# Tracing antibody replacements against a clostridial protein

The target is a pyridoxamine 5'-phosphate oxidase N-terminal domain-containing protein from Clostridia.

Target sequence: MVITQEIKDTIAKAPFVPITTVSAQGEPHMIVVGKVAEIRDEDILGFGIYKMEVTQQNIKANGMMQVVIATMDGGPKGFRLSGKACIEEKLVLFKAEKVEMLL

Starting Fv, with heavy (HC) and light (LC) chains each numbered sequentially: VH: QITLKESGPTLVKPTQTLTLTCTFSGFSFGGGLPAMSWIRQPPGKALEWLALIDSNDKKFNNPSLKSRLTVTKDTSKNQVVLTMTNMDPVDTATYYCARNLGYSFFNYWGQGTLVTVSS VL: DIQMTQSPSSLSTSVGDRVTITCRASQGIDDELAWYQQKPGKAPKLLIYEADDLASGVASRFSGSGSGTDFTFTISSLQPEDVATYFCQQSKSLPLTFGQGTKLEIK

Predicted complex (target, then binder):
Amino acid sequence: MVITQEIKDTIAKAPFVPITTVSAQGEPHMIVVGKVAEIRDEDILGFGIYKMEVTQQNIKANGMMQVVIATMDGGPKGFRLSGKACIEEKLVLFKAEKVEMLL
Amino acid sequence: QITLKESGPTLVKPTQTLTLTCTFSGFSFGGGLPAMSWIRQPPGKALEWLALIDSNDKKFNNPSLKSRLTVTKDTSKNQVVLTMTNMDPVDTATYYCARNLGYSFFNYWGQGTLVTVSS
Amino acid sequence: DIQMTQSPSSLSTSVGDRVTITCRASQGIDDELAWYQQKPGKAPKLLIYEADDLASGVASRFSGSGSGTDFTFTISSLQPEDVATYFCQQSKSLPLTFGQGTKLEIK
């Protein structure tokens, strides 16, 4: 289990969510989304697709993705989640494989 | 993996109230984009959307059946419940629960349950 | 309410043929139209969303086109497993409404 209750609680308090993908040529691309759109079982986070053309291309090329979950609400907490992503209709589905504490 | 399953009585007498439960798994239903709908299909006929409840507890009923329908959710049990009053033989149908994103298309469906209304 | 009208109501054709089904909305719905496949005794399966986007895991022989009020669903080369009823659904406004369906059979 990578997405612990502590991480779920932090997701609920995160003001925005940075997401990084990498092109087939190694070029990083970072976007910010307003929230995690859903949490599924088996360490999966869903993000609504909105103006994500490059992000989607990078996901289709290699599936590599990192997500930062952070808040200052109730004290500083931050996590970097690393894993793989795919596209399901209007969602980016991210399976978290590794967590690193940031704050 | 997301799954949906309808449960409830398969035979109801005219004038009785039908209660159907949709039990789901594989996602959290509290805040966010997912919504759950009830949809019915009389034998050999078109689908009819009945009601919707979203992750934020917003509820919408088909105006043609508005006063007969109640939809509720219990996120602790992973359930959405449809109540339909004053059943009539014309309400005989297969009842589905389905998951949609926002109020748009349905990418996950339950297997459906046939409800027969007969004396 | 937005009414959805499909044509034809039934269709019988041969394996390998191109199949075309149309759906007309009673008022403009932009691209907010989905297509479903339903086999006897089964729940519907999403094939196309937003008029022309292929759903996850759906074969590329299925496609959709159109906007506004007139929409087309196409199977480029009919396969035996495509025998089913197909129907459209609009999501521009509540209540969500479905077409009456097109029953597809093989000669």

All structures and binding outcomes here are computed predictions, not measurements.

## 1. HC S28->L

Predicted binding is stronger with HC S28->L. This CDR-H1 position keeps its backbone hydrogen bond to target I39 but trades serine's side-chain hydrogen bond for packing against that residue. Nonpolar contact seems more valuable here, and this candidate becomes the baseline.

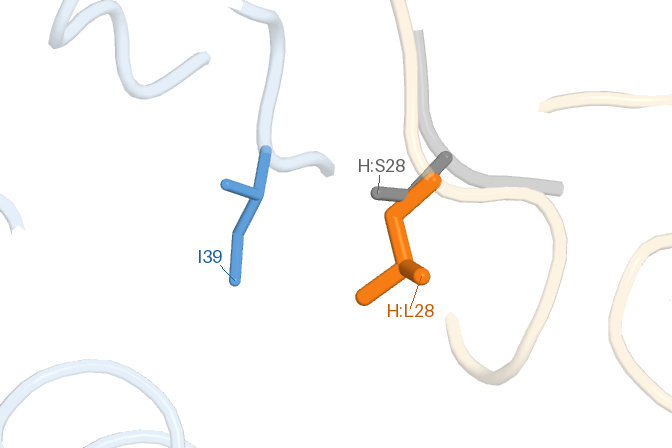
HC S28->L beside target I39, with the old side chain gray, the new one orange and target residues blue. Throughout, dashed lines are the polar contacts of just the one model drawn; the description keeps to bonds found in a majority of the models.

## 2. HC F105->Y

HC F105->Y comes out behind in the prediction. In CDR-H3, phenylalanine rests against target E89 and K90. Tyrosine keeps the E89 contact but exchanges K90 packing for a hydrogen bond to its backbone, which may not repay the cost of desolvating a hydroxyl. The baseline stays.

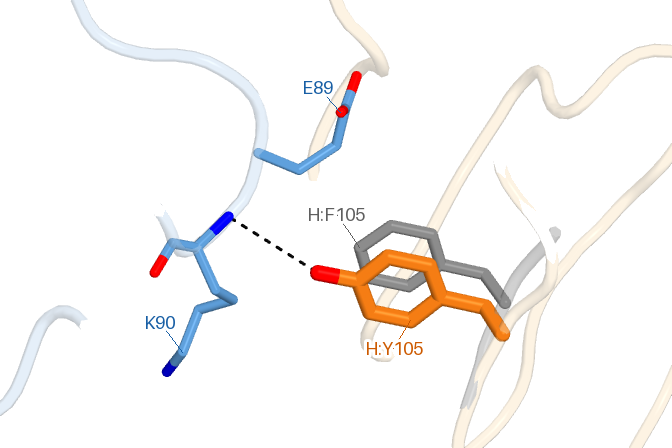
HC F105->Y with target E89 and K90.

## 3. HC G26->E / LC A55->H

Predicted binding is far weaker with HC G26->E / LC A55->H, and both are dropped. In the baseline, the glycine backbone bonds to target D41 and the alanine sits against target E89. The candidate has no reliable modeled placement, so charge repulsion and crowding are only possibilities.

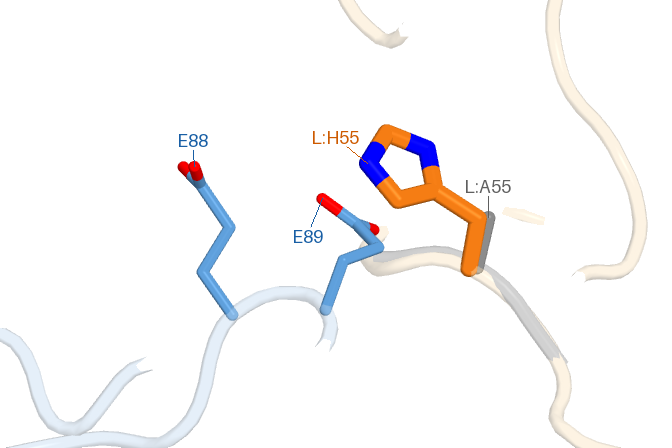
LC A55->H laid onto the baseline pose, near target E88 and E89.

## 4. HC G31->Y / HC L101->I / HC F105->Y

Together, HC G31->Y / HC L101->I / HC F105->Y are predicted to boost binding, and all carry forward. Where glycine only grazed target A37, HC Y31 lies against target I11, A12, V36 and I39 and hydrogen-bonds to the V36 backbone. A ring tipped with a hydroxyl suits such a nonpolar patch bordered by backbone.

HC I101 largely loses leucine's contact with target L91, while HC Y105 keeps its packing and adds a bond to the target K90 backbone. Since HC F105->Y alone fared worse, HC Y31 is the likeliest contributor, though this candidate does not isolate it.

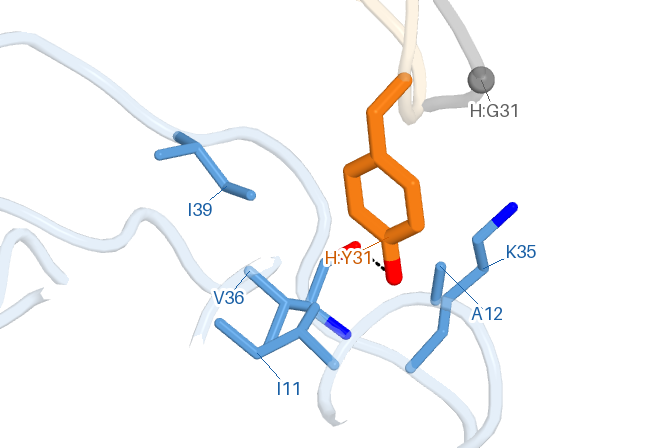
HC G31->Y among target I11, A12, K35, V36 and I39.

## 5. HC G30->N / LC Y49->I

The pair HC G30->N / LC Y49->I comes out ahead in the prediction and becomes the baseline. HC position 30 makes no lasting target contact before or after. In the framework, LC I49 still lies against target E89 and K90 but lacks tyrosine's bond to the E89 backbone. Elsewhere, HC L28 gains contact with target K8. These contacts do not clearly explain the improvement.

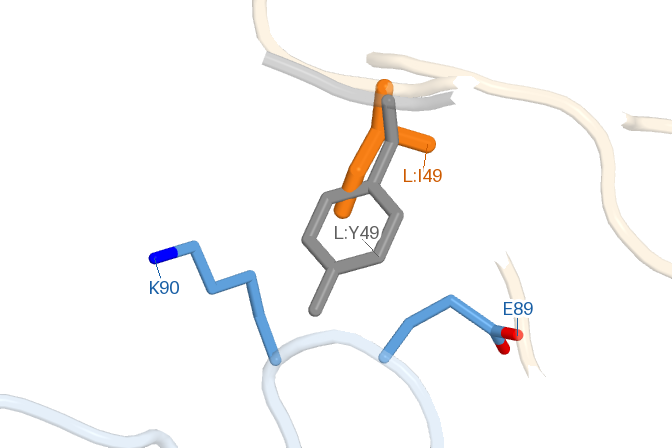
LC Y49->I beside target E89 and K90.

## 6. HC Y105->K / LC A55->T

HC Y105->K / LC A55->T is predicted to diminish binding and is not kept. Both original residues touch target E89. Threonine still does, but lysine finds no stable partner despite its complementary charge. Losing the aromatic surface is a plausible cause.

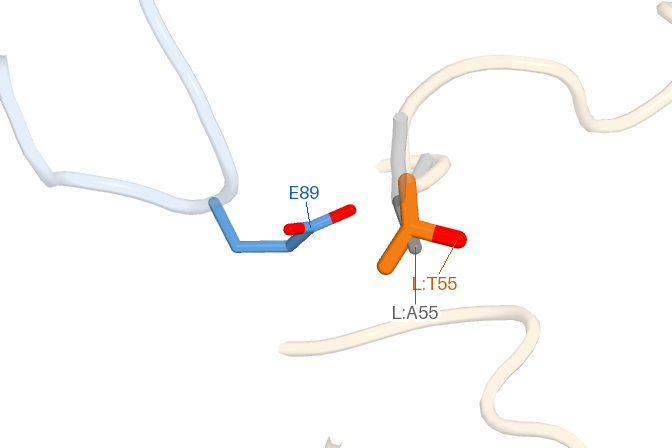
LC A55->T next to target E89.

## 7. HC Y31->V

With HC Y31->V alone, predicted binding is far weaker. Valine reaches only target I39, giving up I11, A12 and V36, including the backbone hydrogen bond. This isolates the importance of tyrosine, which stays, and suggests that hydrophobicity without reach is insufficient.

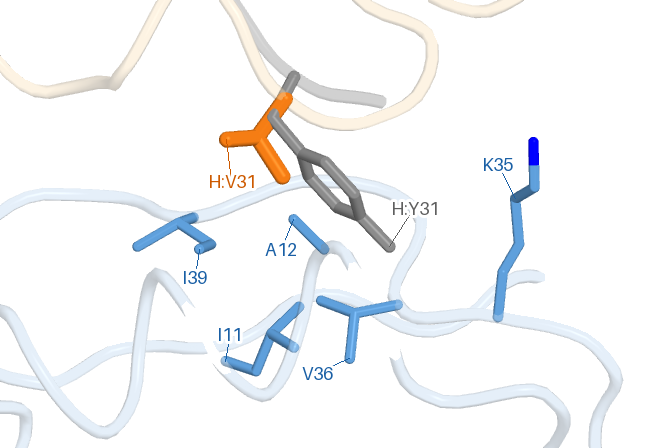
HC Y31->V with target I11, A12, K35, V36 and I39.

## 8. HC G32->D / HC N107->F / LC A55->S

HC G32->D / HC N107->F / LC A55->S falls far behind in the prediction and is set aside. Aspartate forms a salt bridge with target K35, where glycine only skimmed V36 and A37. Phenylalanine trades asparagine's hydrogen bond to target E89 for packing on E88 and E89, while serine bonds to E89.

Meanwhile, HC Y31 gains target E38 but loses A12 and V36. The new contacts may come at the cost of unseating this tyrosine.

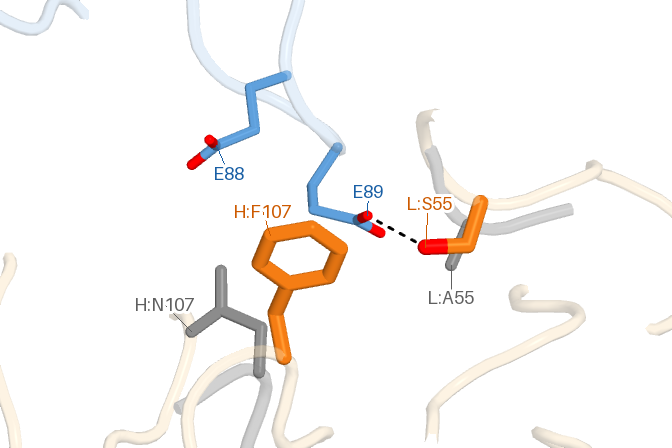
HC N107->F / LC A55->S near target E88 and E89.

## 9. HC L28->V / HC Y31->T / HC P34->L

Predicted binding weakens sharply with HC L28->V / HC Y31->T / HC P34->L, so the baseline holds. The original residues cover the nonpolar patch around target I39, with proline against E38. No dependable pose emerges, but shortening HC Y31 is a reasonable suspect given candidate 7.

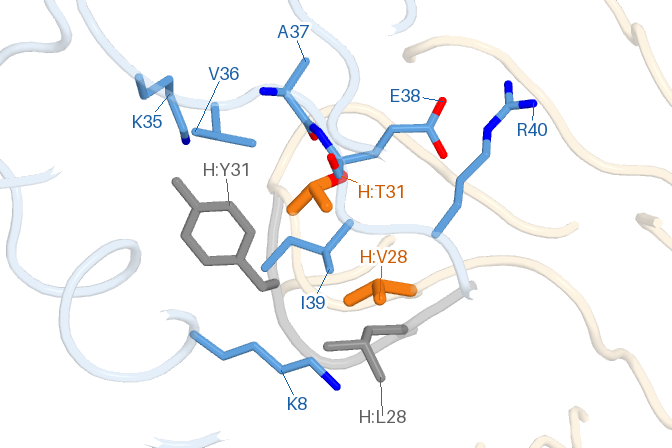
HC Y31->T / HC L28->V laid onto the baseline pose, with target K8 and K35 through R40.

## 10. HC G26->E / HC Y108->W

HC G26->E / HC Y108->W is predicted to diminish binding greatly, and neither is retained. Glutamate preserves the backbone bond to target D41 but brings negative charge close to D41 and E42. Tryptophan loses tyrosine's hydrogen bonds to target R40 and E88 and hardly reaches E88. Either replacement could account for the decline.

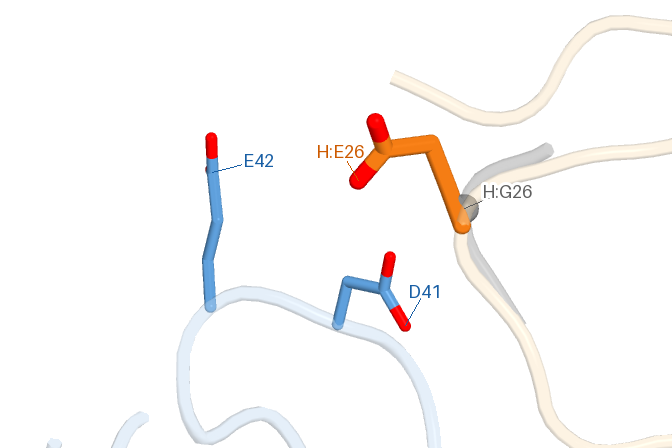
HC G26->E beside target D41 and E42.

## 11. HC L28->V / HC L33->K

The prediction puts HC L28->V / HC L33->K behind the baseline, which stands. The backbone bonds to target I39 and A37 survive, but valine loses target K8 and lysine loses leucine's packing against A37. Side-chain fit apparently matters even with backbone pairing intact.

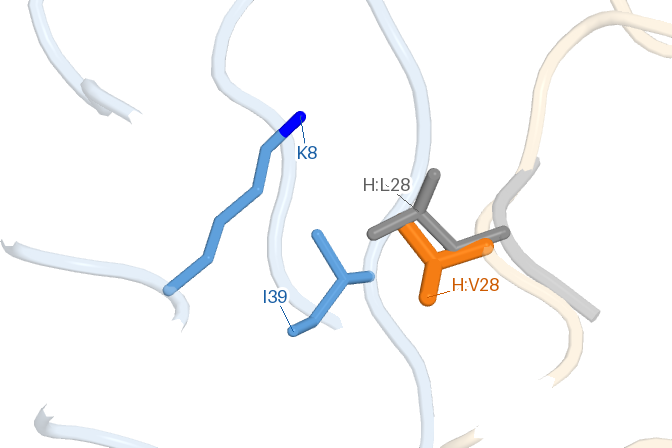
HC L28->V with target K8 and I39.

## 12. HC Y31->M / HC L33->I / HC Y108->Q

For HC Y31->M / HC L33->I / HC Y108->Q, predicted binding is much weaker, and nothing carries forward. The original side chains engage the target's nonpolar patch, A37, and R40 and E88, respectively. Without a trustworthy pose, the loss cannot be traced to any one site.

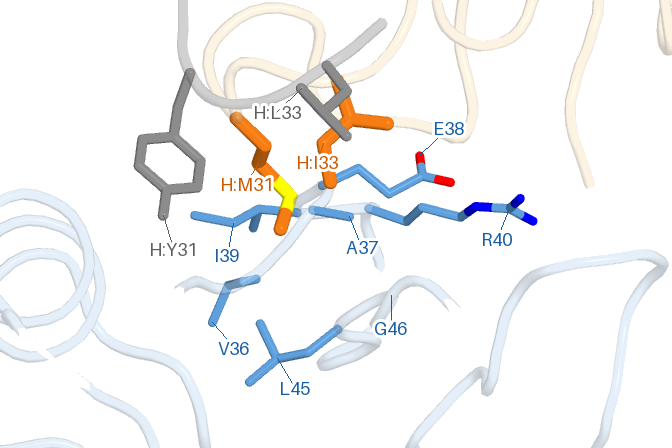
HC Y31->M / HC L33->I laid onto the baseline pose, near target V36 through R40, L45 and G46.

## 13. HC G26->K

HC G26->K leaves predicted binding about level. Lysine keeps the backbone bond to target D41, adds packing there and forms a salt bridge with E42. The cost of desolvating and ordering a flexible side chain may offset these gains. The baseline keeps glycine.

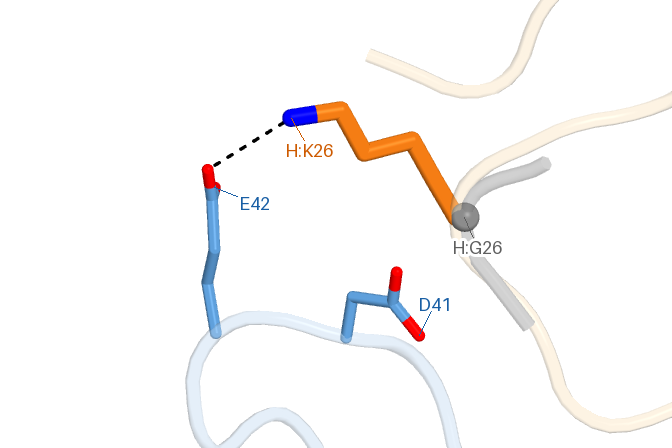
HC G26->K beside target D41 and E42.

## 14. HC F27->W / HC I101->L / LC E50->D

HC F27->W / HC I101->L / LC E50->D comes out far behind in the prediction and is discarded. In the baseline, phenylalanine lies against target R40, isoleucine brushes E38 and L91, and glutamate pairs with K90. A larger ring or shorter acid might fit poorly, but the candidate's placement is too uncertain to tell.

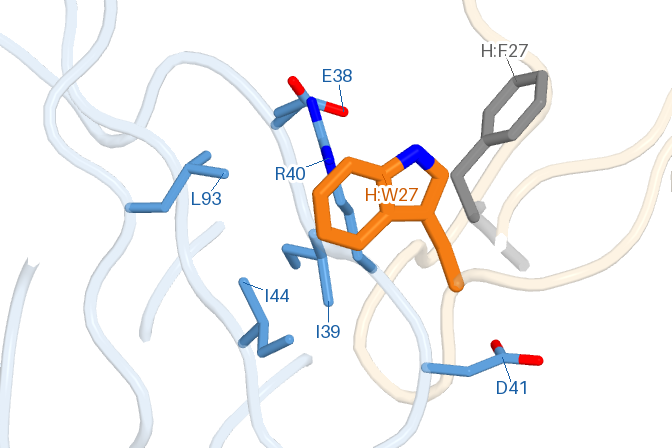
HC F27->W laid onto the baseline pose, with target E38 through D41, I44 and L93.

## 15. HC F27->W / HC N107->K

Predicted binding is far weaker with HC F27->W / HC N107->K, leaving the baseline in place. The replaced residues supply packing against target R40 and a hydrogen bond to E89. Again no reliable pose results. Tryptophan is the shared suspect, although it is never tested alone.

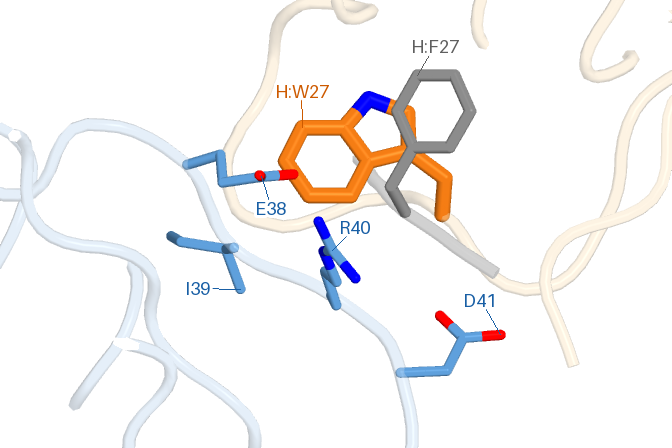
HC F27->W laid onto the baseline pose, near target E38, I39, R40 and D41.

## 16. HC L28->S / HC Y31->H / HC P34->V

HC L28->S / HC Y31->H / HC P34->V is predicted to diminish binding severely and is not adopted. It makes the residues facing the target's nonpolar patch more polar and removes the proline beside target E38. Lost packing or altered loop shape could be responsible, but no credible pose shows which.

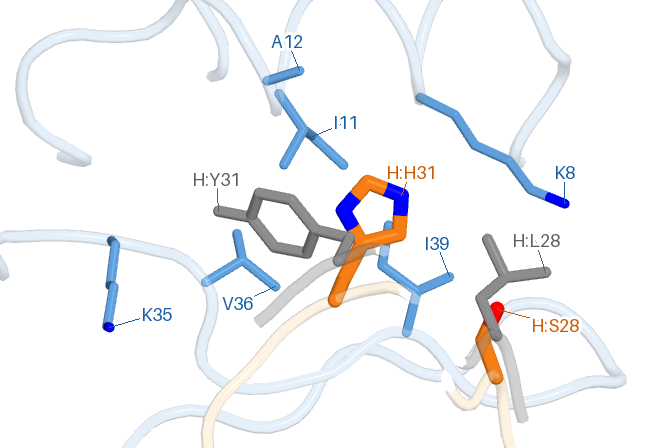
HC Y31->H / HC L28->S with target K8, I11, A12, K35, V36 and I39.

## What the predictions favor

The best design is candidate 5, with far stronger predicted binding than the start and a confidently modeled interface. It carries HC S28->L / HC G30->N / HC G31->Y / HC L101->I / HC F105->Y / LC Y49->I.

Final sequence: VH: QITLKESGPTLVKPTQTLTLTCTFSGFLFNYGLPAMSWIRQPPGKALEWLALIDSNDKKFNNPSLKSRLTVTKDTSKNQVVLTMTNMDPVDTATYYCARNIGYSYFNYWGQGTLVTVSS VL: DIQMTQSPSSLSTSVGDRVTITCRASQGIDDELAWYQQKPGKAPKLLIIEADDLASGVASRFSGSGSGTDFTFTISSLQPEDVATYFCQQSKSLPLTFGQGTKLEIK

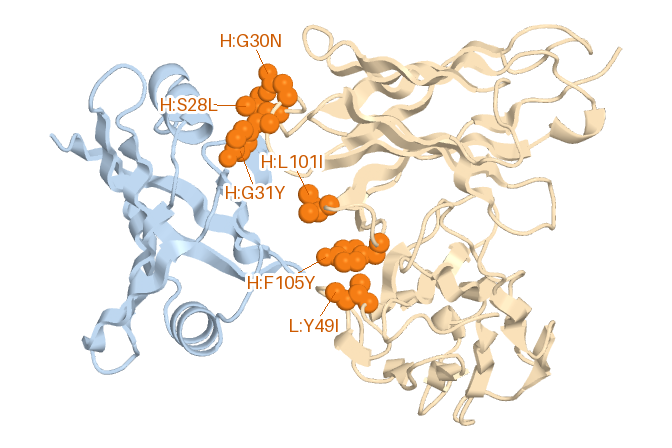
The final complex, with the target pale blue, the binder pale orange and side chains that differ from the start as orange spheres.

The predictions favor a CDR-H1 whose backbone pairs with target D41, I39 and A37 through HC positions 26, 28 and 33. The clearest side-chain preferences are leucine at HC 28 and tyrosine at HC 31, covering the patch around target I11, A12, V36 and I39.

Other preferences are less certain because they rest on combined replacements or on contacts alone. HC F27, L33 and P34 supply nonpolar packing, HC R99 pairs with target E38, and HC Y108 hydrogen-bonds to target R40 and E88. Around target E89 and K90, the favored design offers packing from an aromatic HC 105, LC I49 and LC A55, hydrogen bonds from HC N107 and LC S56, and a salt bridge from LC E50.

The predictions argue against shortening HC Y31 and, more tentatively, against glutamate at HC 26 or tryptophan at HC 27. They give no reason to sacrifice existing packing for an extra salt bridge or hydrogen bond.